# Tuning a helical minibinder against a transpeptidase

The target, a transpeptidase from Candidatus Pelagibacterales: MILVNSKGWLIHNKKHYKCALGKKGITKNKREGDMCTPYGTYGLGPVFYRSDRVQIKTKLKKIEIKRGMAWCDNPKSKYYNKLIYTKRSKETLMRKDHLYDIVVFVKYNSTRVKKNKGSAIFIHIARKNYSPTKGCVALNVKNLKNLLNKINLKTKIKITF

The starting binder, 86 residues long: GEEAEELEEEADELMERIQEAIQKLWDNWEKQDEEEDEDEESSEESSEDDKEWESLLKQLDELIKEYDKVIEKLEEEEEEESSSLQ

In silico complex, binder last:
């Protein structure tokens, strides 16, 4: 079990990792664009990664990020809250910065998708100053690699106040 | 031109196949996730699921490469048309 609290700590196997959360904190009633991290317990994976930039060891399923891979957050699309492929969008998983060098899917609003509850969130790489996210959980790259090496398909993330 | 239209149609067909491959990959992952009672009864079943995942990834990669080639050809056609207008 991975534990995340509102004070910006991710805890696993008694180790505490600093993390960034949504700018407006944790909410039980997440909406698209609310800048909040969703309260609850969720499954993890697959992991998306820049194979040209990083190597990871994990029991989670891995998908190499390809130019054109994007996450659809348009609630009017039949692909809402799913991985898509498009060459005509600049909003792809392949970023110029390093924030998406590793991206772990969190199973929020993903099995029976409700369009008013917002798209899925991720665990990704934090900025150096740990500035807030739009709702994702962010860790530095060293800690995220270590976390991925220790977890498996049954590991869940529990996000609480 | 006519060649650009044919390339656009091919790109659209490949995009549909890419989206279908992504969906198959996601379905395979969700199936494994739902089988949380992963008993130690058979490592061969676990190996079969891993092989299916890798096969789907390979199919997706091949489709993306084909799509990228079509897009590259389409961009070359657009470039030639622009040059001829000078």
């Amino acid at each position: 079990m991975i534990l995340v609290n509102s004070k910006g700590w991710l805890i696993h196997n008694k180790k505490h990792y600093k993390c960034a959360l949504g700018k407006k904190g944790i909410t039980k009633n997440k909406r698209e664009g609310d800048m909040c991290t969703p309260y609850g317990t969720y499954g993890l994976g697959p992991v998306f990664y820049r194979s040209d930039r990083v190597q990871i060891k994990t029991k989670l399923k891995k998908i190499e990020i390809k130019r054109g891979m994007a996450w659809c957050d348009n609630p009017k699309s039949k692909y809402y809250n799913k991985l898509i492929y498009t060459k005509r969008s600049k909003e792809t998983l392949m970023r110029k910065d390093h924030l998406y060098d590793i991206v772990v899917f969190v199973k929020y609003n993903s099995t029976r998708v409700k369009k008013n509850k917002g798209s899925a969130i991720f665990i990704h790489i934090a900025r150096k100053n740990y500035s807030p996210t739009k709702g994702c959980v962010a860790l530095n790259v060293k800690n995220l690699k270590n976390l991925l090496n220790k977890i498996n398909l049954k590991t869940k993330i529990k996000i609480t106040f | 031109g006519e060649e650009a239209e044919e390339l656009e149609e091919e790109a659209d067909e490949l995009m549909e196949r890419i989206q279908e491959a992504i969906q198959k990959l996601w379905d395979n992952w969700e199936k494994q996730d739902e089988e949380e009672d992963e008993d130690e009864e058979s490592s061969e079943e676990s190996s079969e699921d891993d092989k299916e995942w890798e096969s789907l990834l390979k199919q997706l990669d091949e489709l993306i490469k084909e799509y990228d080639k079509v897009i590259e050809k389409l961009e070359e056609e657009e470039e030639e048309e622009s040059s001829s207008l000078q």

The site combines a hydrophobic stretch, including the target's Pro46, Trp71, Leu83, Ile84, Tyr85 and Phe105, with a scattering of lysines, including its Lys61, Lys66, Lys87 and Lys107. Two binder helices lie against it, offering mostly nonpolar side chains to the former and acidic ones to the latter.

All structures and outcomes here are computed, and none has been tested in the lab. Each candidate adds three binder mutations to the baseline, meaning the best design so far.

## Candidate 1

With Trp26Asn, Gln32Arg and Glu75Trp, predicted affinity stands about level with the baseline, which stays in place.

In the binder's first helix, Trp26 rests against target Pro46, Phe48, Trp71 and Phe105. Asparagine instead meets target Lys82 and hydrogen-bonds to the neighbouring Leu83 backbone. Arg32 swaps a hydrogen bond to target Lys61 for an unfavourable charge pairing, and position 75 makes no lasting contact. New interactions may offset the losses: binder Trp29 reaches target Trp71, and binder Glu30 pairs with target Lys82.

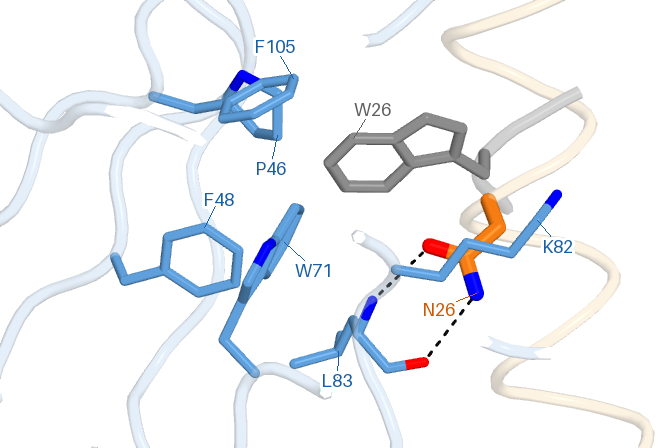
Trp26Asn near target Pro46, Trp71, Leu83 and Phe105, with the old side chain gray, the new one orange and target residues blue. Dashes in these pictures mark polar contacts in a single prediction; the description keeps to bonds found in a majority of the models.

## Candidate 2

For Glu38Leu, Trp53Tyr and Tyr67Gln, the computed verdict is little change, so the baseline holds.

In the second helix, Tyr53 keeps tryptophan's contact with target Lys61, trading the target's Pro46 and Ile63 for a hydrogen bond to its Lys62 backbone. Gln67 still touches target Tyr85 but leaves its Lys87. Loop position 38 stays clear of the target. The new hydrogen bond may help cover the lost packing.

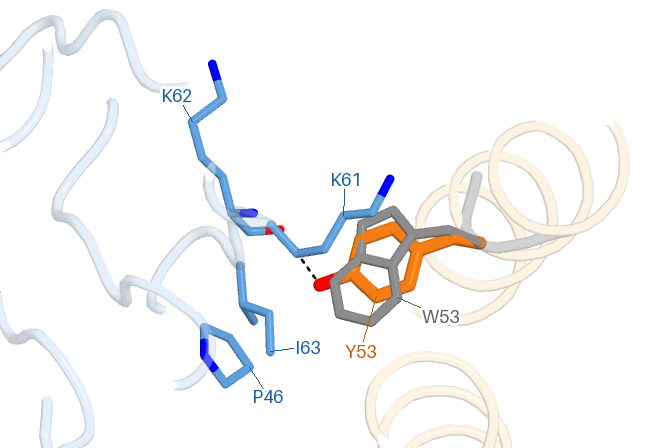
Trp53Tyr beside target Pro46, Lys61, Lys62 and Ile63.

## Candidate 3

The binder receives Ile18Ala, Asp50Tyr and Ile64Leu. The predicted result is a decline in binding, and the set is dropped.

Ile18 leans on target Tyr85, which alanine hardly reaches. Tyr50 lies against target Lys61 but cannot replace aspartate's salt bridge. Leu64 retains target Tyr85 and adds its Lys66. The lost packing and lost charge pair are both plausible costs.

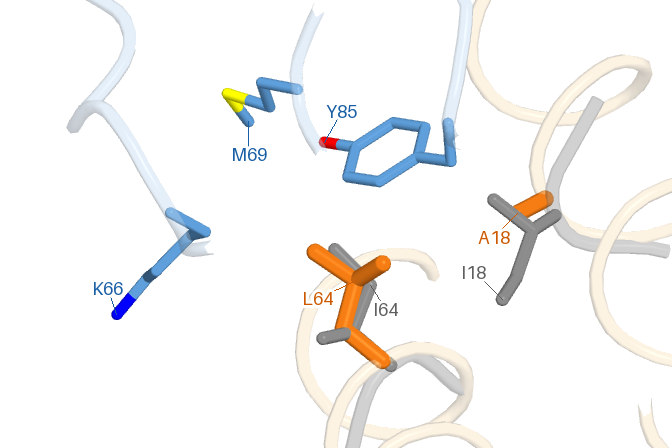
Ile64Leu and Ile18Ala around target Lys66, Met69 and Tyr85.

## Candidate 4

Together, Trp26Met, Ser42Thr and Trp53Phe weaken predicted binding, leaving the baseline unchanged.

Met26 keeps only target Trp71 from the patch that tryptophan covers. Phe53 holds the target's Lys61 and Ile63 but loses its Pro46, while loop position 42 has no stable partner. Unlike the earlier asparagine and tyrosine, neither interface replacement adds a hydrogen bond, which might explain the difference.

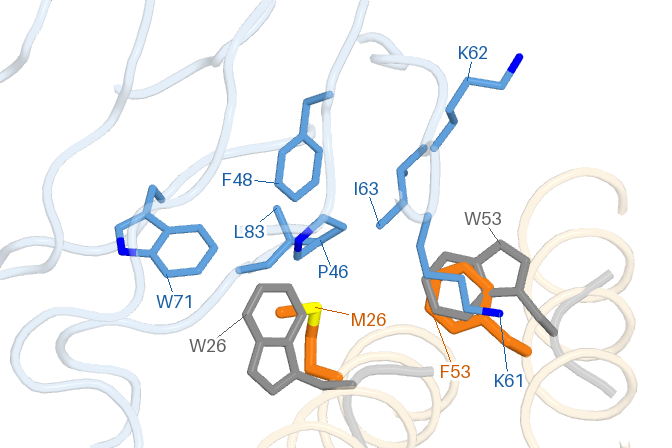
Trp26Met and Trp53Phe near target Pro46, Phe48, Lys61, Ile63 and Trp71.

## Candidate 5

After Ile22Leu, Asp33Tyr and Ile71Met, predicted affinity stands above the baseline. All three mutations carry forward.

Leu22 keeps isoleucine's contacts with target Leu83 and Ile84 and extends to its Tyr85. Tyr33 gives up a salt bridge to target Lys107 and instead lies against that lysine and the target's Gly43 and Leu153. Position 71 makes no persistent contact. Broader packing seems to outweigh the loss of the salt bridge and some hydrogen bonds elsewhere, though no single mutation can claim the gain.

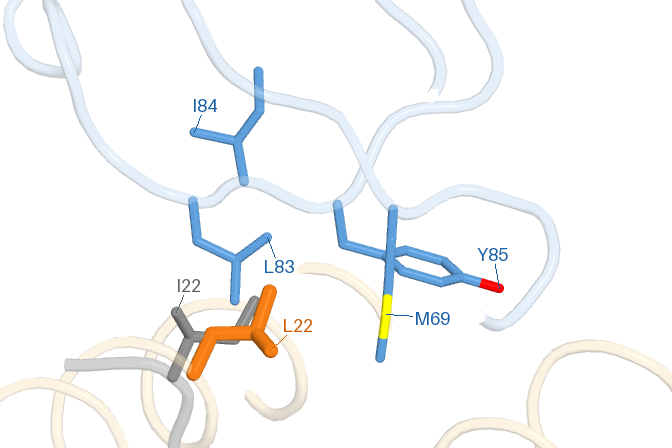
Ile22Leu among target Met69, Leu83, Ile84 and Tyr85.

## Candidate 6

The modelled verdict on Met15Ala, Gln23Leu and Asp50Pro is detrimental, and the baseline remains.

Met15 spans target Tyr85 and Lys87, whereas alanine only grazes the tyrosine. Position 23 is marginal to the interface either way. Pro50 forfeits the salt bridge to target Lys61, and proline can also disturb a helix, so the decline has several possible sources.

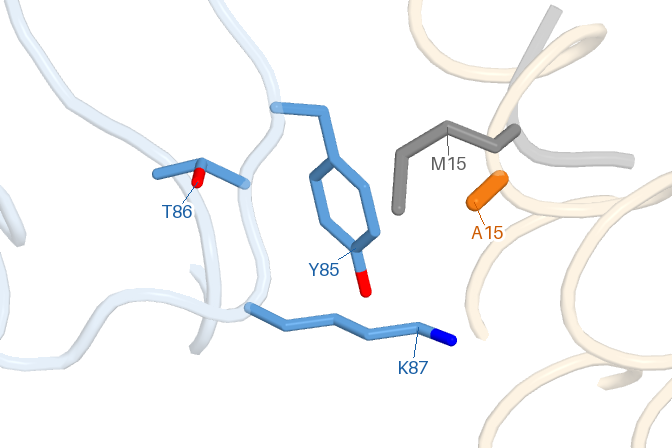
Met15Ala beside target Tyr85, Thr86 and Lys87.

## Candidate 7

Next come Met15Tyr, Leu22Phe and Trp29Met. Binding is predicted to decline, so none is kept.

Tyr15 keeps target Tyr85 and exchanges its Lys87 for its Tyr79. Phe22 adds target Met69 to leucine's partners. Trp29 covers target Gly45, Pro46, Lys61, Phe105 and Lys107, but methionine retains just the glycine and proline. Losing that broad ring may cost more than the other rings contribute.

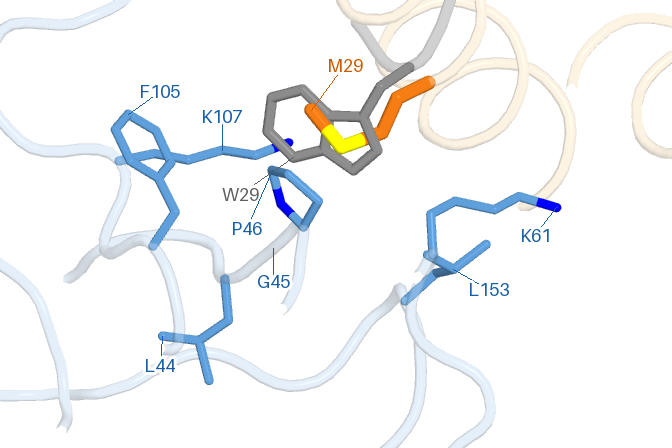
Trp29Met near target Gly45, Pro46, Lys61, Phe105 and Lys107.

## Candidate 8

Met15Gln, Gln32His and Asp61Ser are expected to weaken binding and are set aside.

Gln15 replaces methionine's packing with a hydrogen bond to the target Tyr85 backbone. His32 settles against target Leu153, which glutamine only brushes. Ser61 loses aspartate's salt bridge to target Lys66. The changes at 15 and 61 look the likelier liabilities.

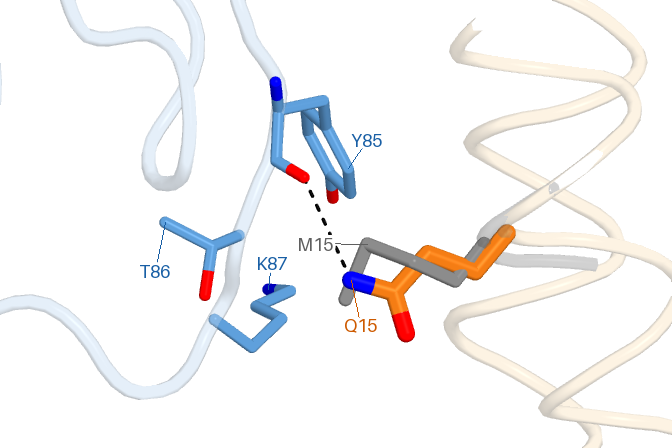
Met15Gln beside target Tyr85, Thr86 and Lys87.

## Candidate 9

With Leu60Glu, Ile64Tyr and Tyr67Lys, computed affinity falls below the baseline, which is retained.

Leu60 scarcely meets target Met69, while glutamate forms a salt bridge with target Lys66. Tyr64 adds that methionine to isoleucine's partners, target Lys66 and Tyr85. Lys67, however, largely abandons the target's Tyr85 and Lys87. Binder Asp61 also ends up near target Glu64, so repulsion may compound the lost packing.

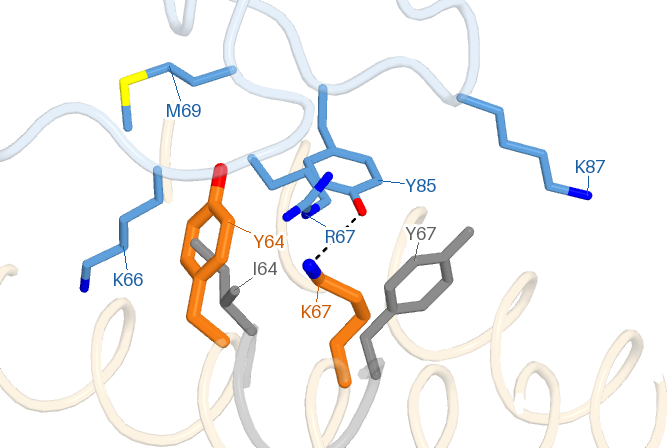
Ile64Tyr and Tyr67Lys near target Lys66, Met69, Tyr85 and Lys87.

## Candidate 10

For Trp26Met, Gln32His and Ser82Ala, the predicted verdict is strongly detrimental. The baseline stays.

Here Met26 keeps tryptophan's partners, target Pro46, Trp71 and Phe105. His32 again meets target Leu153, and position 82 remains off the interface. Binder Leu25 loses target Ile63, but the contacts do not readily explain so large a drop.

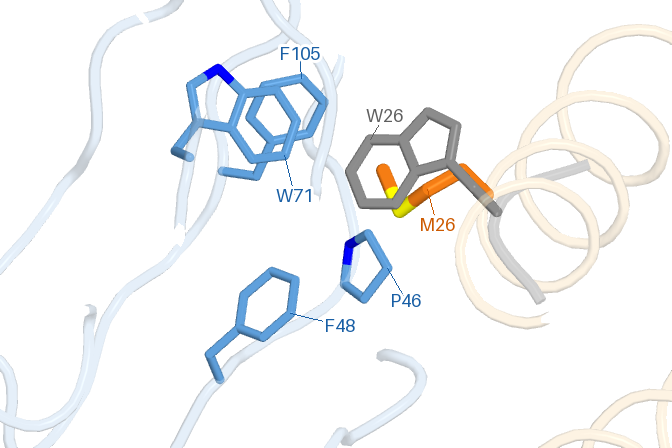
Trp26Met against target Pro46, Phe48, Trp71 and Phe105.

## Candidate 11

The binder takes on Gln19Trp, Gln32Asn and Tyr67Phe. Predicted binding declines sharply, and the candidate is discarded.

Gln19 nestles against target Tyr79 and Ile84 while hydrogen-bonding to the target backbone at Leu83 and Tyr85. Tryptophan loses both the isoleucine contact and the bond to the leucine. Asn32 remains peripheral, and Phe67 preserves tyrosine's packing. That points to position 19, where glutamine's amide can both donate and accept hydrogen bonds.

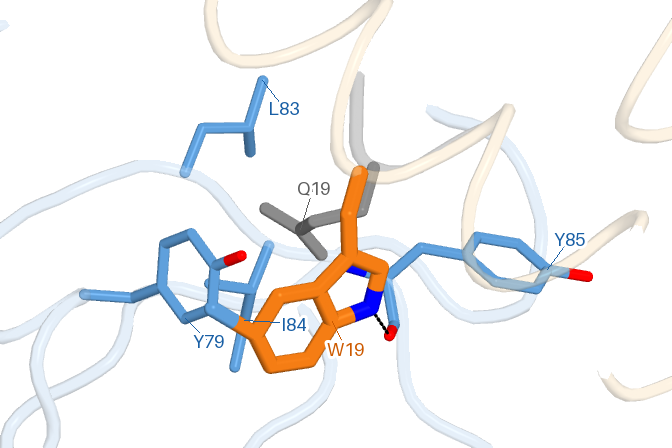
Gln19Trp beside target Tyr79, Leu83, Ile84 and Tyr85.

## Candidate 12

Glu36Asn, Glu38Ser and Asp49Leu improve predicted binding, and this candidate becomes the baseline.

At the end of the first helix, Asn36 keeps glutamate's contact with target Leu153 but lets go of its Lys154. Positions 38 and 49 have no regular partner before or after. The contacts do not explain the gain. Removing three negative charges might help this very acidic binder hold its shape, but that is conjecture.

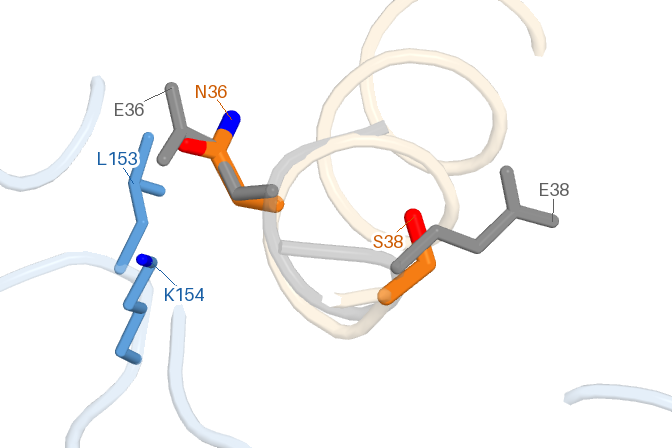
Glu36Asn and Glu38Ser, shown with target Leu153 and Lys154.

## Candidate 13

After Gln19Glu, Leu22Arg and Gln23Ile, predicted affinity stands far below the baseline, so all three are dropped.

Glu19 hydrogen-bonds to target Tyr79 but loses glutamine's backbone bonds, and its carboxylate cannot act as a donor. Arg22 bonds to the target Leu83 backbone but leaves target Tyr85 and brings charge into a hydrophobic spot. Ile23 loses a faint contact with target Lys82. Both new charges probably suit this strand poorly.

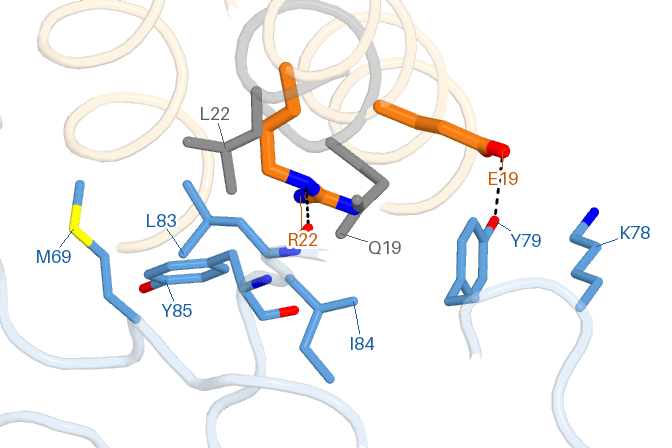
Leu22Arg and Gln19Glu near target Tyr79, Leu83, Ile84 and Tyr85.

## Candidate 14

Gln32His, Ile64Val and Glu75Tyr come out as roughly inconsequential for modelled binding, and the baseline holds.

Val64 preserves isoleucine's contacts with target Lys66 and Tyr85. His32 only skims the target, and position 75 still makes no lasting contact. This result suggests that histidine is not the main problem in candidates 8 and 10.

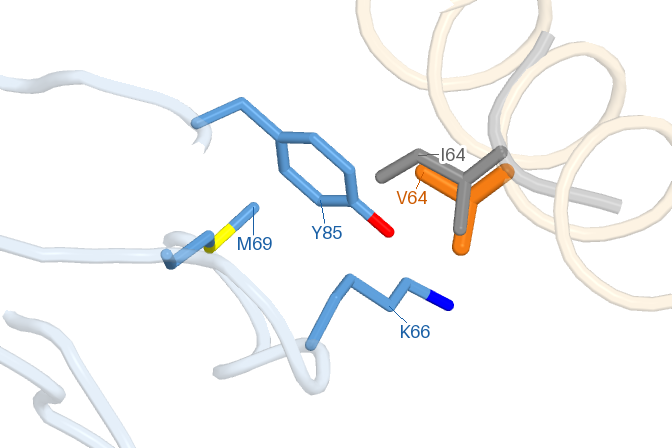
Ile64Val beside target Lys66, Met69 and Tyr85.

## Candidate 15

The mutations are Gln19Lys, Trp29Tyr and Asp61Ala. The predicted outcome is weaker binding, and none carries forward.

Lys19 loses glutamine's backbone bonds and hardly reaches target Tyr79. Ala61 removes the salt bridge to target Lys66. Tyr29 keeps tryptophan's packing, adds target Leu153 and hydrogen-bonds to the target backbone at Leu44 and Gly45. Any benefit there may be hidden by the other losses.

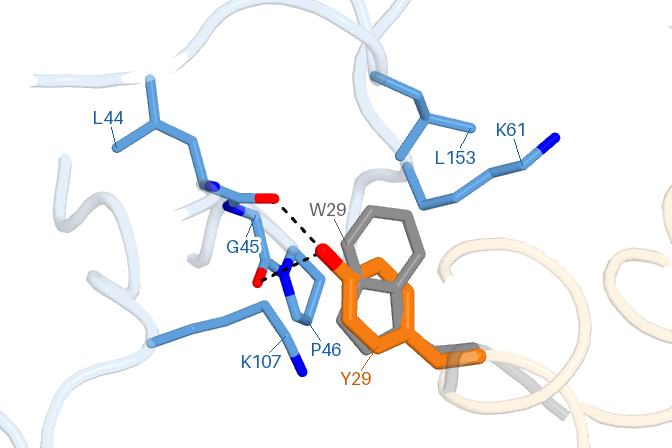
Trp29Tyr near target Leu44, Gly45, Pro46, Lys61 and Leu153.

## Candidate 16

Ile18Phe, Asn36Trp and Asp50Glu greatly weaken predicted binding and are not adopted.

Phe18 adds target Met69 alongside its Tyr85, Trp36 adds target Lys154 alongside its Leu153, and Glu50 keeps the salt bridge to target Lys61. Binder Ile64 loses target Tyr85, possibly through crowding by the new phenylalanine, but the size of the drop remains unexplained.

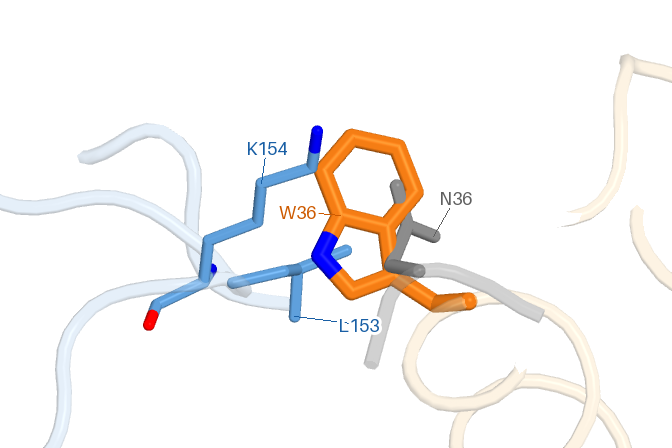
Asn36Trp beside target Leu153 and Lys154.

## What this target wants

The best design is candidate 12: GEEAEELEEEADELMERIQEALQKLWDNWEKQYEENDSDEESSEESSELDKEWESLLKQLDELIKEYDKVMEKLEEEEEEESSSLQ

It carries Ile22Leu, Asp33Tyr, Glu36Asn, Glu38Ser, Asp49Leu and Ile71Met. Its interface is modelled with confidence, and its predicted binding is far better than the starting binder's.

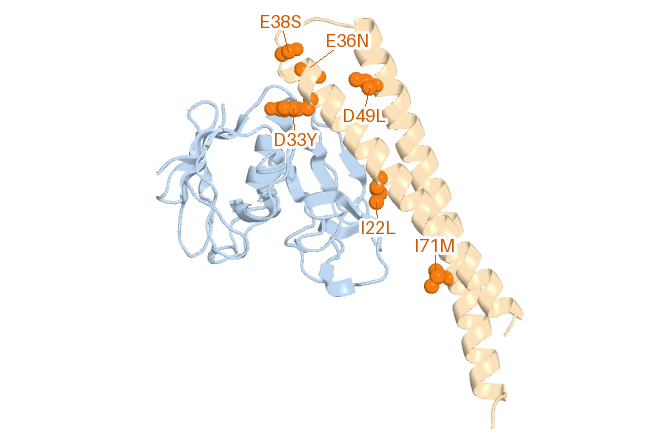
The final complex, with the target pale blue, the binder pale orange and side chains that differ from the start as orange spheres.

Since mutations always arrive in groups, each preference is an inference. The predictions favor medium-sized nonpolar side chains around target Tyr85: binder Met15, Ile18, Leu22, and isoleucine or valine at 64. Binder Tyr67 joins them, though glutamine appears tolerable there. They favor binder Gln19 for bonding to the backbone of that strand, as every candidate replacing it does worse.

Around target Pro46 and its neighbours, the predictions favor the binder's aromatic Trp26, Trp29, Tyr33 and Trp53. Asparagine at 26 and tyrosine at 53, both able to bond to the target backbone, appear in candidates that hold level. Binder Asp50 and Asp61 are best kept for target Lys61 and Lys66, with a modest asparagine at 36.

The predictions disfavor charge at binder positions 19 and 22, alanine at 15 or 18, methionine at 26 or 29, and extra bulk around target Tyr85. A larger side chain may touch more of this target without improving predicted binding.